Substitutions in a minibinder for a glyoxalase-family protein

The target is a Glyoxalase/bleomycin resistance/dioxygenase family protein from Euryhalocaulis, and the binder is a 67-residue minibinder.

Target sequence: MKRTHIHVGVSDLTAAITRYSALFGAAPVLVKDDYAKWLLDDPQLNFAITTRDGKPGEISHLGIQLDSEEELDALAAGLRDVDAPLSADRDAHCCYAKSDKEWTVDADGIAWELFVTHEQDESFGEDRAPRAAGPKNGETAKVCCG
Starting binder, the first baseline: NLFIEKLAAATRTAKRLSDEAAVRYLQGQLRELAENGGELSPQDRANLAMIYRLMIRQLRERIARAQ

The two are predicted to dock like this:
Amino acid sequence: MKRTHIHVGVSDLTAAITRYSALFGAAPVLVKDDYAKWLLDDPQLNFAITTRDGKPGEISHLGIQLDSEEELDALAAGLRDVDAPLSADRDAHCCYAKSDKEWTVDADGIAWELFVTHEQDESFGEDRAPRAAGPKNGETAKVCCG
Amino acid sequence: NLFIEKLAAATRTAKRLSDEAAVRYLQGQLRELAENGGELSPQDRANLAMIYRLMIRQLRERIARAQ
């Protein structure tokens, strides 16, 4: 199922899980000691919280969960057609998942993750979402993703 | 939703107790879940158990700081 993805930093994980479960009327599909994720069908939402990265209360990044690599490749091609910056990360391991993903960071520093999830993992992983480009050399700093 | 009901009730009960009593209460809830949690899906049972363990860890850290 395609979903909008939102990844948010929180300071108190169990309090946030209690609040978001009530807000969504749904149990999380995954709870780890630094992370929780909801997958909703209505609205179609992939919502994740973490204590590991980002500032509490900040949206770490946005994303689009896709059903196939073909959909990912088509979307990435459309972004290339308008010269949007892309950073590919195939077979990525982050946020307790393995996935194929493309990152695009807009001029305002909003990071979008376009991804297909392949499997869940027991470890948080080392791959990171790009951040807004700093003033230094245009390089994208990375943060952990959903 | 049974998961949300159990989590809300556990949260309310733990808030009414001293930190030490809340730890003992949540340890009891973990035992109850292991013995009598069959009405929850395996996923919901595992996630609820993880949340109770996290709450206990938070409480124990608070108790340790108060000493």
């Amino acid at each position: 199922m395609k979903r909008t993805h939102i990844h948010v930093g929180v300071s108190d994980l169990t309090a946030a899980i209690t609040r978001y479960s009530a807000l969504f009327g749904a149990a999380p599909v995954l709870v780890k000691d630094d992370y929780a994720k909801w997958l909703l069908d209505d609205p179609q939402l992939n919502f994740a919280i973490t204590t590991r990265d980002g500032k509490p209360g900040e949206i770490s990044h946005l994303g689009i969960q896709l059903d196939s690599e073909e959909e990912l490749d088509a979307l990435a091609a459309g972004l290339r057609d308008v010269d949007a910056p892309l950073s590919a990360d195939r077979d990525a391991h982050c946020c307790y998942a393995k996935s194929d993903k493309e990152w695009t960071v807009d001029a305002d520093g909003i990071a979008w993750e376009l991804f297909v999830t392949h499997e869940q993992d027991e470890s948080f992983g080392e791959d990171r979402a790009p951040r807004a480009a700093g003033p230094k050399n245009g390089e994208t700093a990375k943060v952990c993703c959903g | 939703n049974l998961f949300i009901e159990k989590l809300a009730a556990a949260t309310r009960t733990a808030k009414r107790l001293s930190d030490e009593a809340a730890v003992r209460y949540l340890q009891g809830q973990l035992r109850e879940l292991a013995e009598n949690g069959g009405e929850l899906s395996p996923q919901d049972r595992a996630n609820l158990a993880m949340i109770y363990r996290l709450m206990i860890r938070q409480l124990r850290e608070r108790i340790a700081r108060a000493q």

Every structure and every binding effect below is computed, not measured, so read each one as a prediction.

1. Phe3 and Leu7 both sit on the binder's first helix. What happens when the variant carries F3Y and L7V together?

Prediction: Predicted binding is far weaker, and the baseline stays as it was. In the baseline, Phe3 packs against Ala27 and Pro28 of the target, while Leu7 rests on the target's Thr18. For the variant, the model does not settle on a placement it can trust, so the new contacts of Tyr3 and Val7 cannot be read. One possible reason is that Tyr3 brings a polar hydroxyl to a mostly nonpolar patch, but the two substitutions came together and neither can be blamed alone.

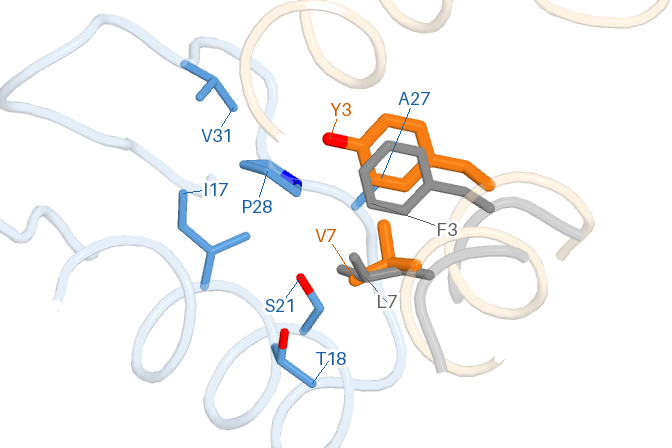
Close-up of F3Y and L7V, with the old side chains in gray, the new ones in orange and the target's residues, including Thr18, Ala27 and Pro28, in blue. Each close-up shows one of several predicted models, with close polar atoms joined by dashes; a bond that most other predictions lack is treated as absent in the text.

2. Asn47 lies on the binder's third helix. How does the single substitution N47I change the design?

Prediction: Predicted affinity falls sharply, so Asn47 is kept. Its side chain hydrogen-bonds to the target's backbone at Pro28 and Val31, and it also packs on Leu30 and Val31. With Ile47 the model finds no placement it trusts. Isoleucine is similar in size but has no polar group in its side chain, so the likely cost is the loss of those backbone hydrogen bonds. Because this variant changes nothing else, the effect belongs to position 47.

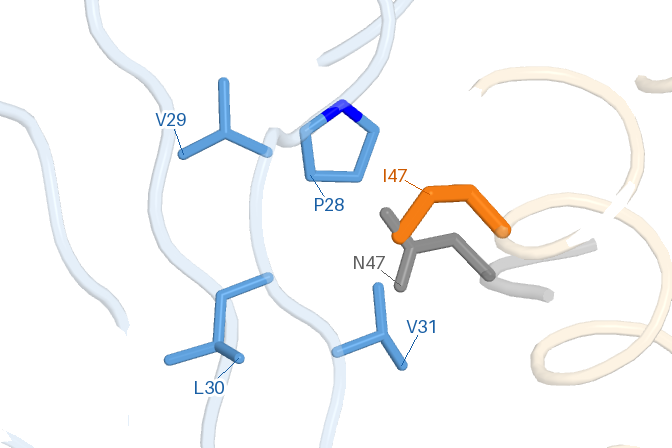
Close-up of N47I, with the target's Pro28, Val29, Leu30 and Val31.

3. Suppose position 47 keeps an amide but gains length, through N47Q, while F3S shortens the side chain on helix 1. Where does predicted binding go?

Prediction: It becomes far weaker, and neither substitution is carried forward. The baseline's Phe3 packs on the target's Ala27 and Pro28, and its Asn47 bonds to the backbone of Pro28 and Val31. The variant again has no reliable modelled placement, so no replacement contacts can be described. Ser3 is small and polar, and probably cannot fill the space that the aromatic ring covered. Gln47 may contribute as well, since the pair was not separated.

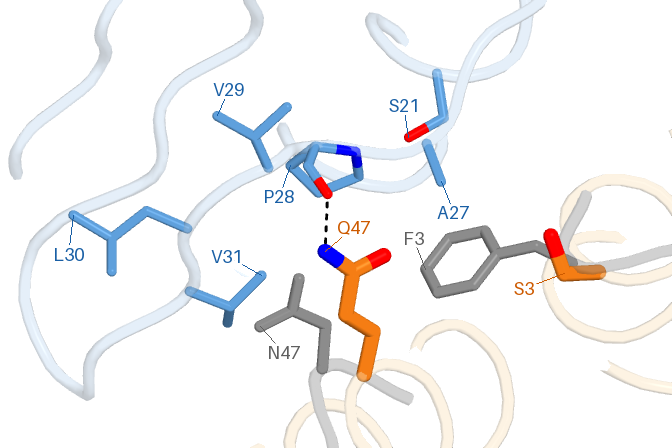
Close-up of N47Q and F3S, with target residues including Ala27, Pro28, Leu30 and Val31.

4. Gln58 is near the end of the interface on helix 3. What does Q58E do, given that it swaps a neutral amide for a negative charge?

Prediction: Predicted affinity is about unchanged, and the baseline keeps Gln58. That glutamine hydrogen-bonds to the target's Asp12 and Thr14 and packs on Thr14. Glu58 instead places a negative charge close to Asp12, which is also negative. Repulsion would be expected to hurt, yet the predicted cost is too small to show. The contacts alone do not explain why the change is tolerated.

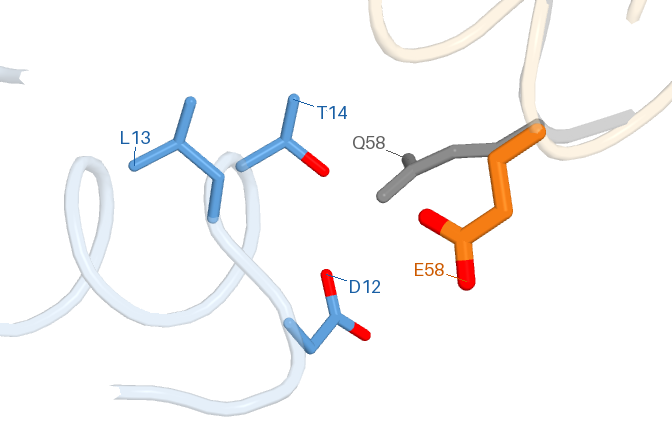
Close-up of Q58E, with the target's Asp12, Leu13 and Thr14.

5. Ile51 sits mid-interface on helix 3. Does the larger, aromatic side chain of I51Y help or hurt?

Prediction: Neither, to any clear degree: predicted binding holds level and the baseline is unchanged. Ile51 packs on Thr14, Ile17 and Val31 of the target. Tyr51 keeps the first two, loses Val31 and gains a hydrogen bond to Thr18. Nearby, the binder's Leu54 picks up the target's Leu13, while its Leu7 gives up Thr18. The gains and losses plausibly offset each other.

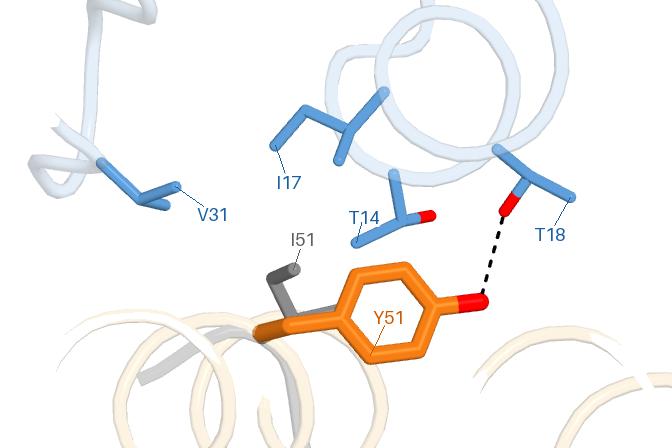
Close-up of I51Y, with the target's Thr14, Ile17, Thr18 and Val31.

6. Two neighbors on helix 3 change at once, M50L and I51F. What becomes of the binder?

Prediction: Predicted binding is far weaker, and the binder is modelled in a different pose. The baseline is retained. Met50 had packed on the target's Val31, Lys32 and Asp33, whereas Leu50 makes no steady contact with the target. Phe51 still touches Ile17 but exchanges Thr14 and Val31 for Ser21 and Pro28. The bulky ring may fit poorly in the original arrangement, though the shared change leaves the share of each substitution open.

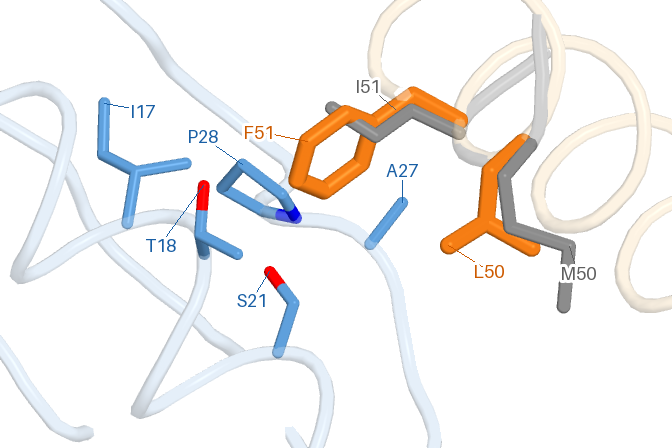
Close-up of I51F and M50L, with the old binder laid onto the new pose and target residues including Ile17, Ser21 and Pro28.

7. Ile4 is on helix 1, one residue along from Phe3. What is the effect of the much larger side chain in I4W?

Prediction: Predicted affinity drops by a large margin, and Ile4 remains. It packs on the target's Ser21, Gly25 and Ala26. Trp4 keeps Ser21 and adds Ala22, but loses both Gly25 and Ala26. The contacted target residues are all small, and the indole is probably too big to settle among them. As a lone substitution, this result can be assigned to position 4.

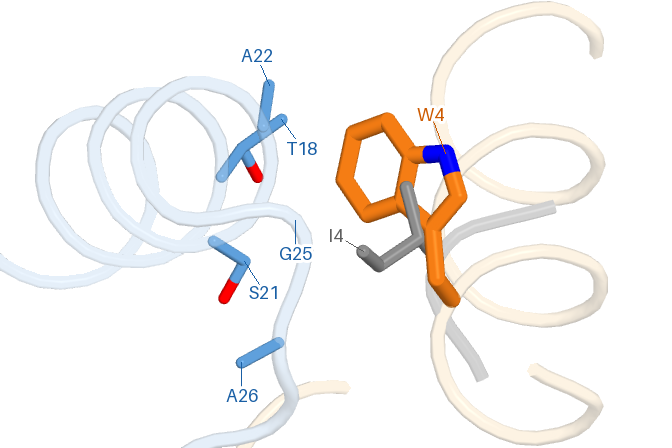
Close-up of I4W, with the target's Thr18, Ser21, Ala22, Gly25 and Ala26.

8. Helix 3 now changes at two separated places, with Q43F and R57N. How does the variant compare with the baseline?

Prediction: Predicted binding is weaker, and both original residues stay. Gln43 packs on the target's Val29, and Arg57 forms a salt bridge with Asp33. Neither Phe43 nor Asn57 holds a steady contact with the target. Asparagine carries no charge, so losing the salt bridge is a plausible part of the cost. The lost packing at position 43 could matter too, and this variant cannot divide the effect.

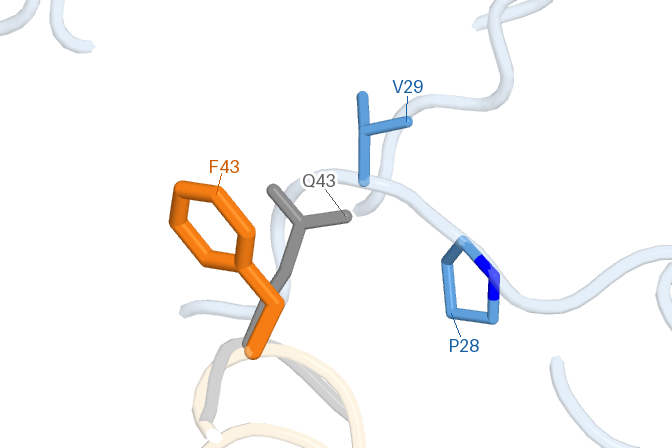
Close-up of Q43F, with the target's Pro28 and Val29.

9. L54F enlarges a nonpolar side chain on helix 3, and R57I removes a positive charge one turn further on. What does the pair do?

Prediction: Predicted affinity is about the same, although the modelled pose is different. The baseline is not replaced. Leu54 had packed on the target's Thr14 and Asp33, while Phe54 lands on Ser21, Gly25, Ala26 and Ala27. Ile57 has no steady contact, so the salt bridge from Arg57 to Asp33 is gone. New nonpolar packing by the ring may make up for that loss, but with the whole pose shifted this remains a loose inference.

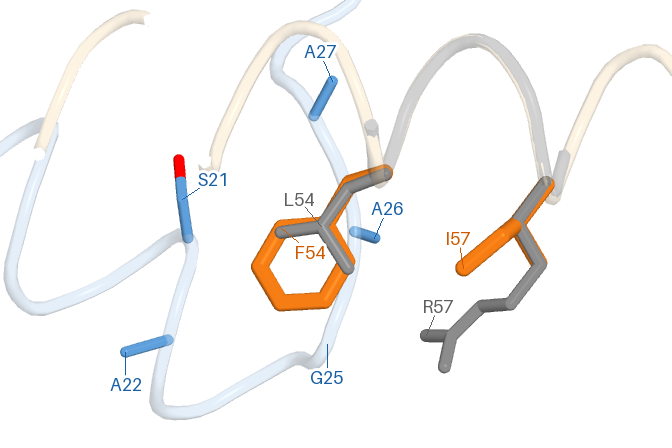
Close-up of L54F and R57I, with the old binder laid onto the new pose and the target's Ser21, Ala22, Gly25, Ala26 and Ala27.

10. Here L7V trims a side chain on helix 1 while L54R puts a positive charge on helix 3. Is the trade worthwhile?

Prediction: No, predicted binding is weaker and the baseline stands. Leu7 had packed on the target's Thr18, which Val7 hardly reaches. Arg54 gains a good deal: it packs on Leu13 and Asp33, bonds to the backbone of Asp33 and forms a salt bridge with it. Meanwhile the binder's Gln58 loses its hydrogen bonds to Asp12 and Thr14. Arg57 already pairs with Asp33, so a second positive charge there may add little. How much of the fall comes from L7V is unknown.

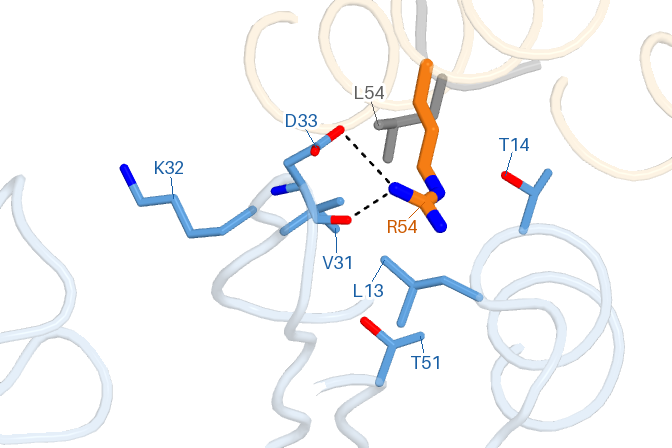
Close-up of L54R, with target residues including Leu13, Thr14, Lys32 and Asp33.

11. Met50 on helix 3 is long, flexible and nonpolar. What follows from M50Q, which keeps much of the length but adds an amide?

Prediction: Predicted binding is stronger, and this variant becomes the new baseline. Met50 packed on the target's Val31, Lys32 and Asp33. Gln50 keeps Val31, gives up packing on the other two and makes a hydrogen bond to Asp33. A polar side chain likely suits a spot beside a charged residue better than a nonpolar one does. With only one substitution made, the gain belongs to position 50.

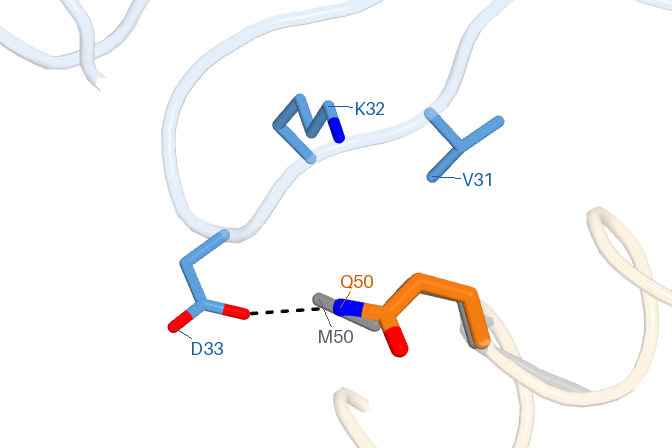
Close-up of M50Q, with the target's Val31, Lys32 and Asp33.

12. With Gln50 now in the baseline, L7F enlarges helix 1's side chain and I51G strips one from helix 3. Can the first make up for the second?

Prediction: Apparently not, since predicted affinity falls. Gln50 is kept and the two new substitutions are dropped. Phe7 reaches the target's Thr14, Ile17 and Thr18, where Leu7 touched only Thr18. Gly51 has just faint contact with Thr14 and Val31, and none with Ile17. Elsewhere the binder's Phe3 gains Ile17, Thr11 gains a hydrogen bond to Thr18, and Gln50 gains Lys32. The missing side chain at position 51 probably leaves a gap that these additions do not repay, though the pairing prevents certainty.

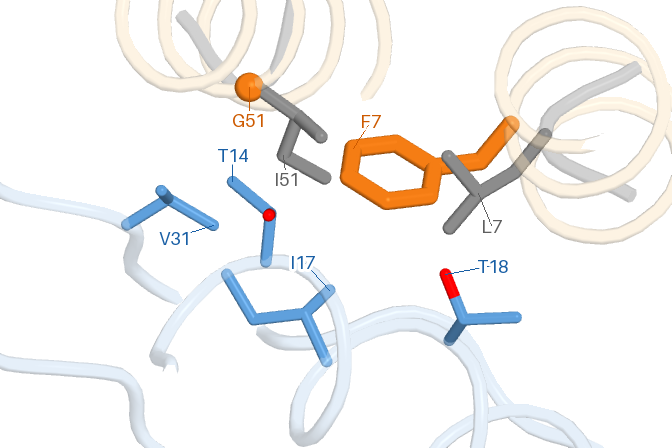
Close-up of L7F and I51G, with the target's Thr14, Ile17, Thr18 and Val31.

13. Consider L7S, small and polar, alongside N47W, large and aromatic. What does the variant gain or lose?

Prediction: Predicted binding is far weaker, and the baseline is unchanged. Ser7 exchanges packing on the target's Thr18 for a hydrogen bond to it, and the binder's Thr11 gains one to the same residue. Trp47 packs on Val29, Leu30 and Val31 and bonds to the backbone of Val29, but the backbone bonds of Asn47 to Pro28 and Val31 are gone. The binder's Gln43, Val31-contacting Ile51 and Gln58 also lose packing. Tryptophan's bulk may disturb these neighbors, with Ser7 a possible contributor.

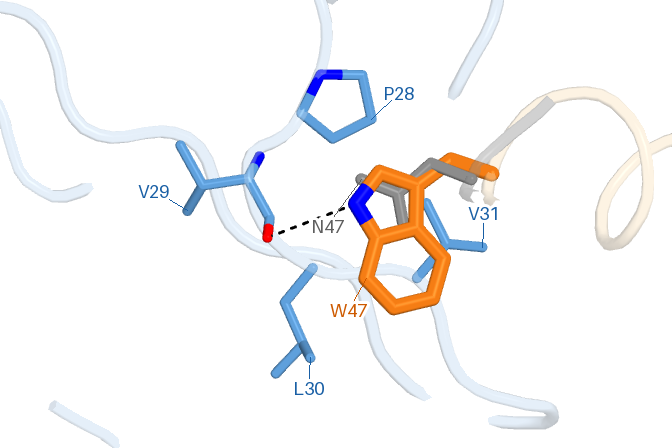
Close-up of N47W, with the target's Pro28, Val29, Leu30 and Val31.

14. Two isoleucines, one on each contacting helix, each lose a single carbon through I4V and I51V. Does so small a change matter?

Prediction: It does: predicted affinity rises, and both substitutions join Gln50 in the new baseline. Val4 keeps the target's Ser21, Gly25 and Ala26 and adds Ala22. Val51 holds all the contacts of Ile51, on Thr14, Ile17 and Val31. The binder's Asn1 also gains packing on Gly25, and Thr11 gains a hydrogen bond to Thr18. Slightly smaller side chains may let the helices sit better, but the credit cannot be split between the two.

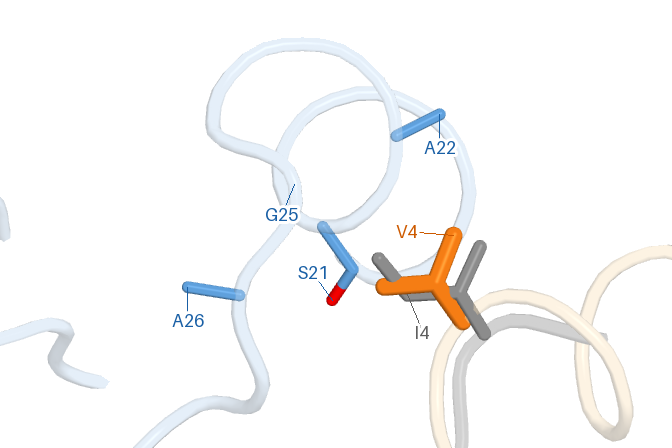
Close-up of I4V, with the target's Ser21, Ala22, Gly25 and Ala26.

15. At the front of the binder, N1R adds a charge in the loop and F3G removes the ring from helix 1. What is the result?

Prediction: Predicted binding is far weaker, so Asn1 and Phe3 are retained. Asn1 packs on the target's Gly25, and Phe3 on Ala27 and Pro28. Arg1 and Gly3 make no steady contact. The binder's Val4 gains Ala27 but loses Ala22 and Gly25, and Gln43 loses Val29. Glycine has no side chain to replace the ring's nonpolar surface, which is a likely cause, while the effect of Arg1 stays unresolved.

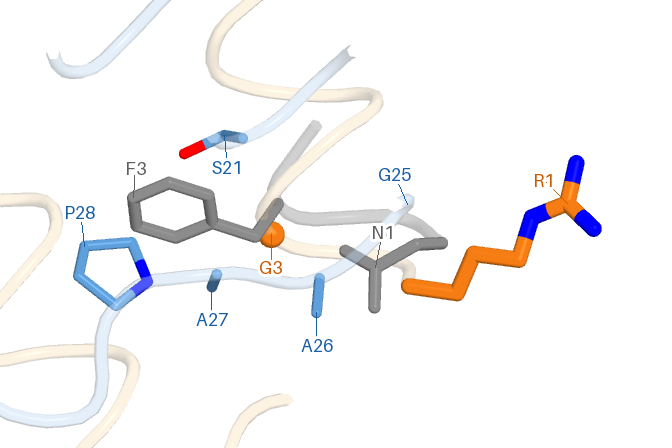
Close-up of F3G and N1R, with the target's Ser21, Gly25, Ala26, Ala27 and Pro28.

16. T11V keeps nearly the same size on helix 1, and R57M keeps some length on helix 3, but both discard polar character. How does the variant fare?

Prediction: Predicted affinity falls, and neither substitution is kept. Thr11 both packs on the target's Thr18 and hydrogen-bonds to it, while Val11 only packs. Met57 has no steady contact, so the salt bridge between Arg57 and the target's Asp33 disappears. Each new side chain lacks the group needed for the old polar contact, which fits the decline without showing which loss counts more.

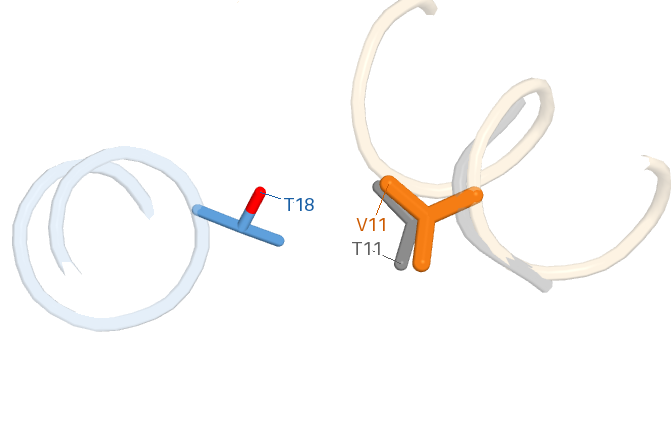
Close-up of T11V, with the target's Thr18.

17. Q50M returns methionine to helix 3, and L7A cuts back the side chain at position 7. Where does that leave the binder?

Prediction: Predicted binding is weaker than the baseline, which keeps Leu7 and Gln50. Leu7 now packs on the target's Ile17 and Thr18, but Ala7 only grazes Thr18. Met50 still packs on Val31 but lacks the hydrogen bond to Asp33. The binder's Phe3 gains Ile17 and Ser21, while Thr11 loses packing on Thr18 and Val51 loses Thr14. Alanine is probably too short to fill leucine's place, and the loss of Gln50 may add to the cost.

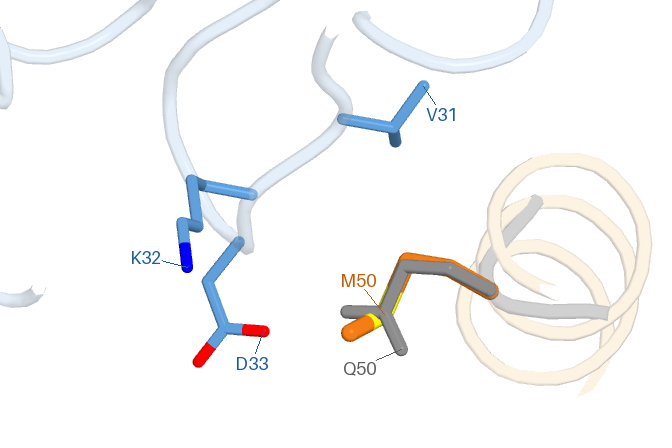
Close-up of Q50M, with the target's Val31, Lys32 and Asp33.

18. Leu54 on helix 3 is shortened by one carbon in L54V. Is that enough to shift the prediction?

Prediction: Not noticeably; predicted affinity stays level, and Leu54 is kept. Leu54 packs on the target's Thr14 and Asp33, and Val54 retains only Thr14. In compensation, the binder's Gln50 gains packing on Lys32, and Arg57 gains a hydrogen bond to the backbone of Asp33. These gains may balance the lost packing, so a modest trim seems tolerated here.

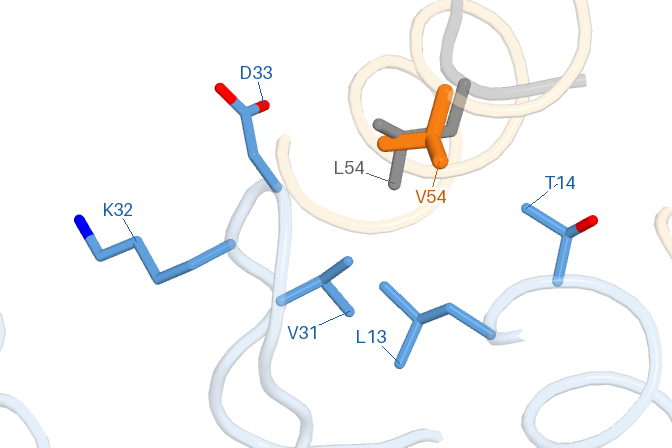
Close-up of L54V, with the target's Leu13, Thr14, Val31, Lys32 and Asp33.

19. E39D shortens an acidic side chain in a loop, and A46E introduces one on helix 3. Do these substitutions alter binding?

Prediction: Predicted binding is essentially unchanged, and the baseline remains. Neither position has a steady contact with the target, before or after. With both side chains away from the interface, little direct effect would be expected.

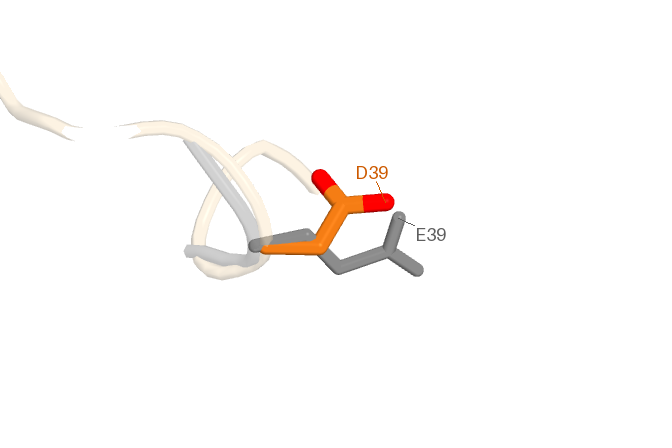
Close-up of E39D, where no target residue is close enough to be drawn.

The overall best is therefore the variant that combined I4V and I51V with the earlier M50Q. Its predicted binding is far stronger than that of the starting binder.

Final binder sequence: NLFVEKLAAATRTAKRLSDEAAVRYLQGQLRELAENGGELSPQDRANLAQVYRLMIRQLRERIARAQ

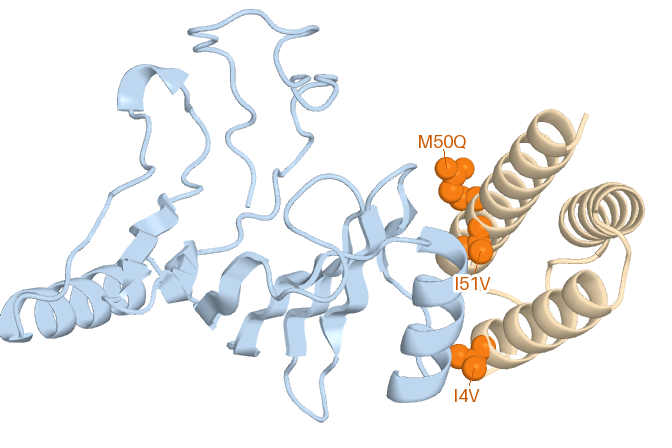
The whole final complex, with the target in pale blue, the binder in pale orange and the side chains that differ from the start as orange spheres.

What does this target want from a binder? The predictions favor two helices that offer compact nonpolar side chains, with polar groups placed at a few exact points.

On helix 1, position 3 favors phenylalanine against the target's Ala27 and Pro28; tyrosine, serine and glycine all appear in much weaker variants, though always with a partner. Position 4 favors a small branched side chain beside Ser21, Gly25 and Ala26. Valine came with a gain shared with position 51, and tryptophan alone was strongly unfavorable. Leucine looks best at position 7, since valine, phenylalanine, serine and alanine each featured in a weaker variant, never alone. Threonine at position 11 offers both packing and a hydrogen bond to Thr18.

On helix 3, asparagine at position 47 is the clearest polar requirement. It bonds to the target's backbone around Pro28 and Val31, and isoleucine alone was enough to undo the prediction. Position 50 favors glutamine, which reaches Asp33. Position 51 accepts valine, isoleucine or tyrosine, but phenylalanine and glycine belonged to weaker pairs. Position 54 tolerates leucine or valine. Arginine at position 57 pairs with Asp33, yet its importance is unsettled: two variants without it were weaker, while another held level in a different pose. Position 58 tolerates glutamine or glutamate.

The predictions advise against oversized rings at position 4, against losing the amide at position 47, and against expecting much from changes that never touch the target.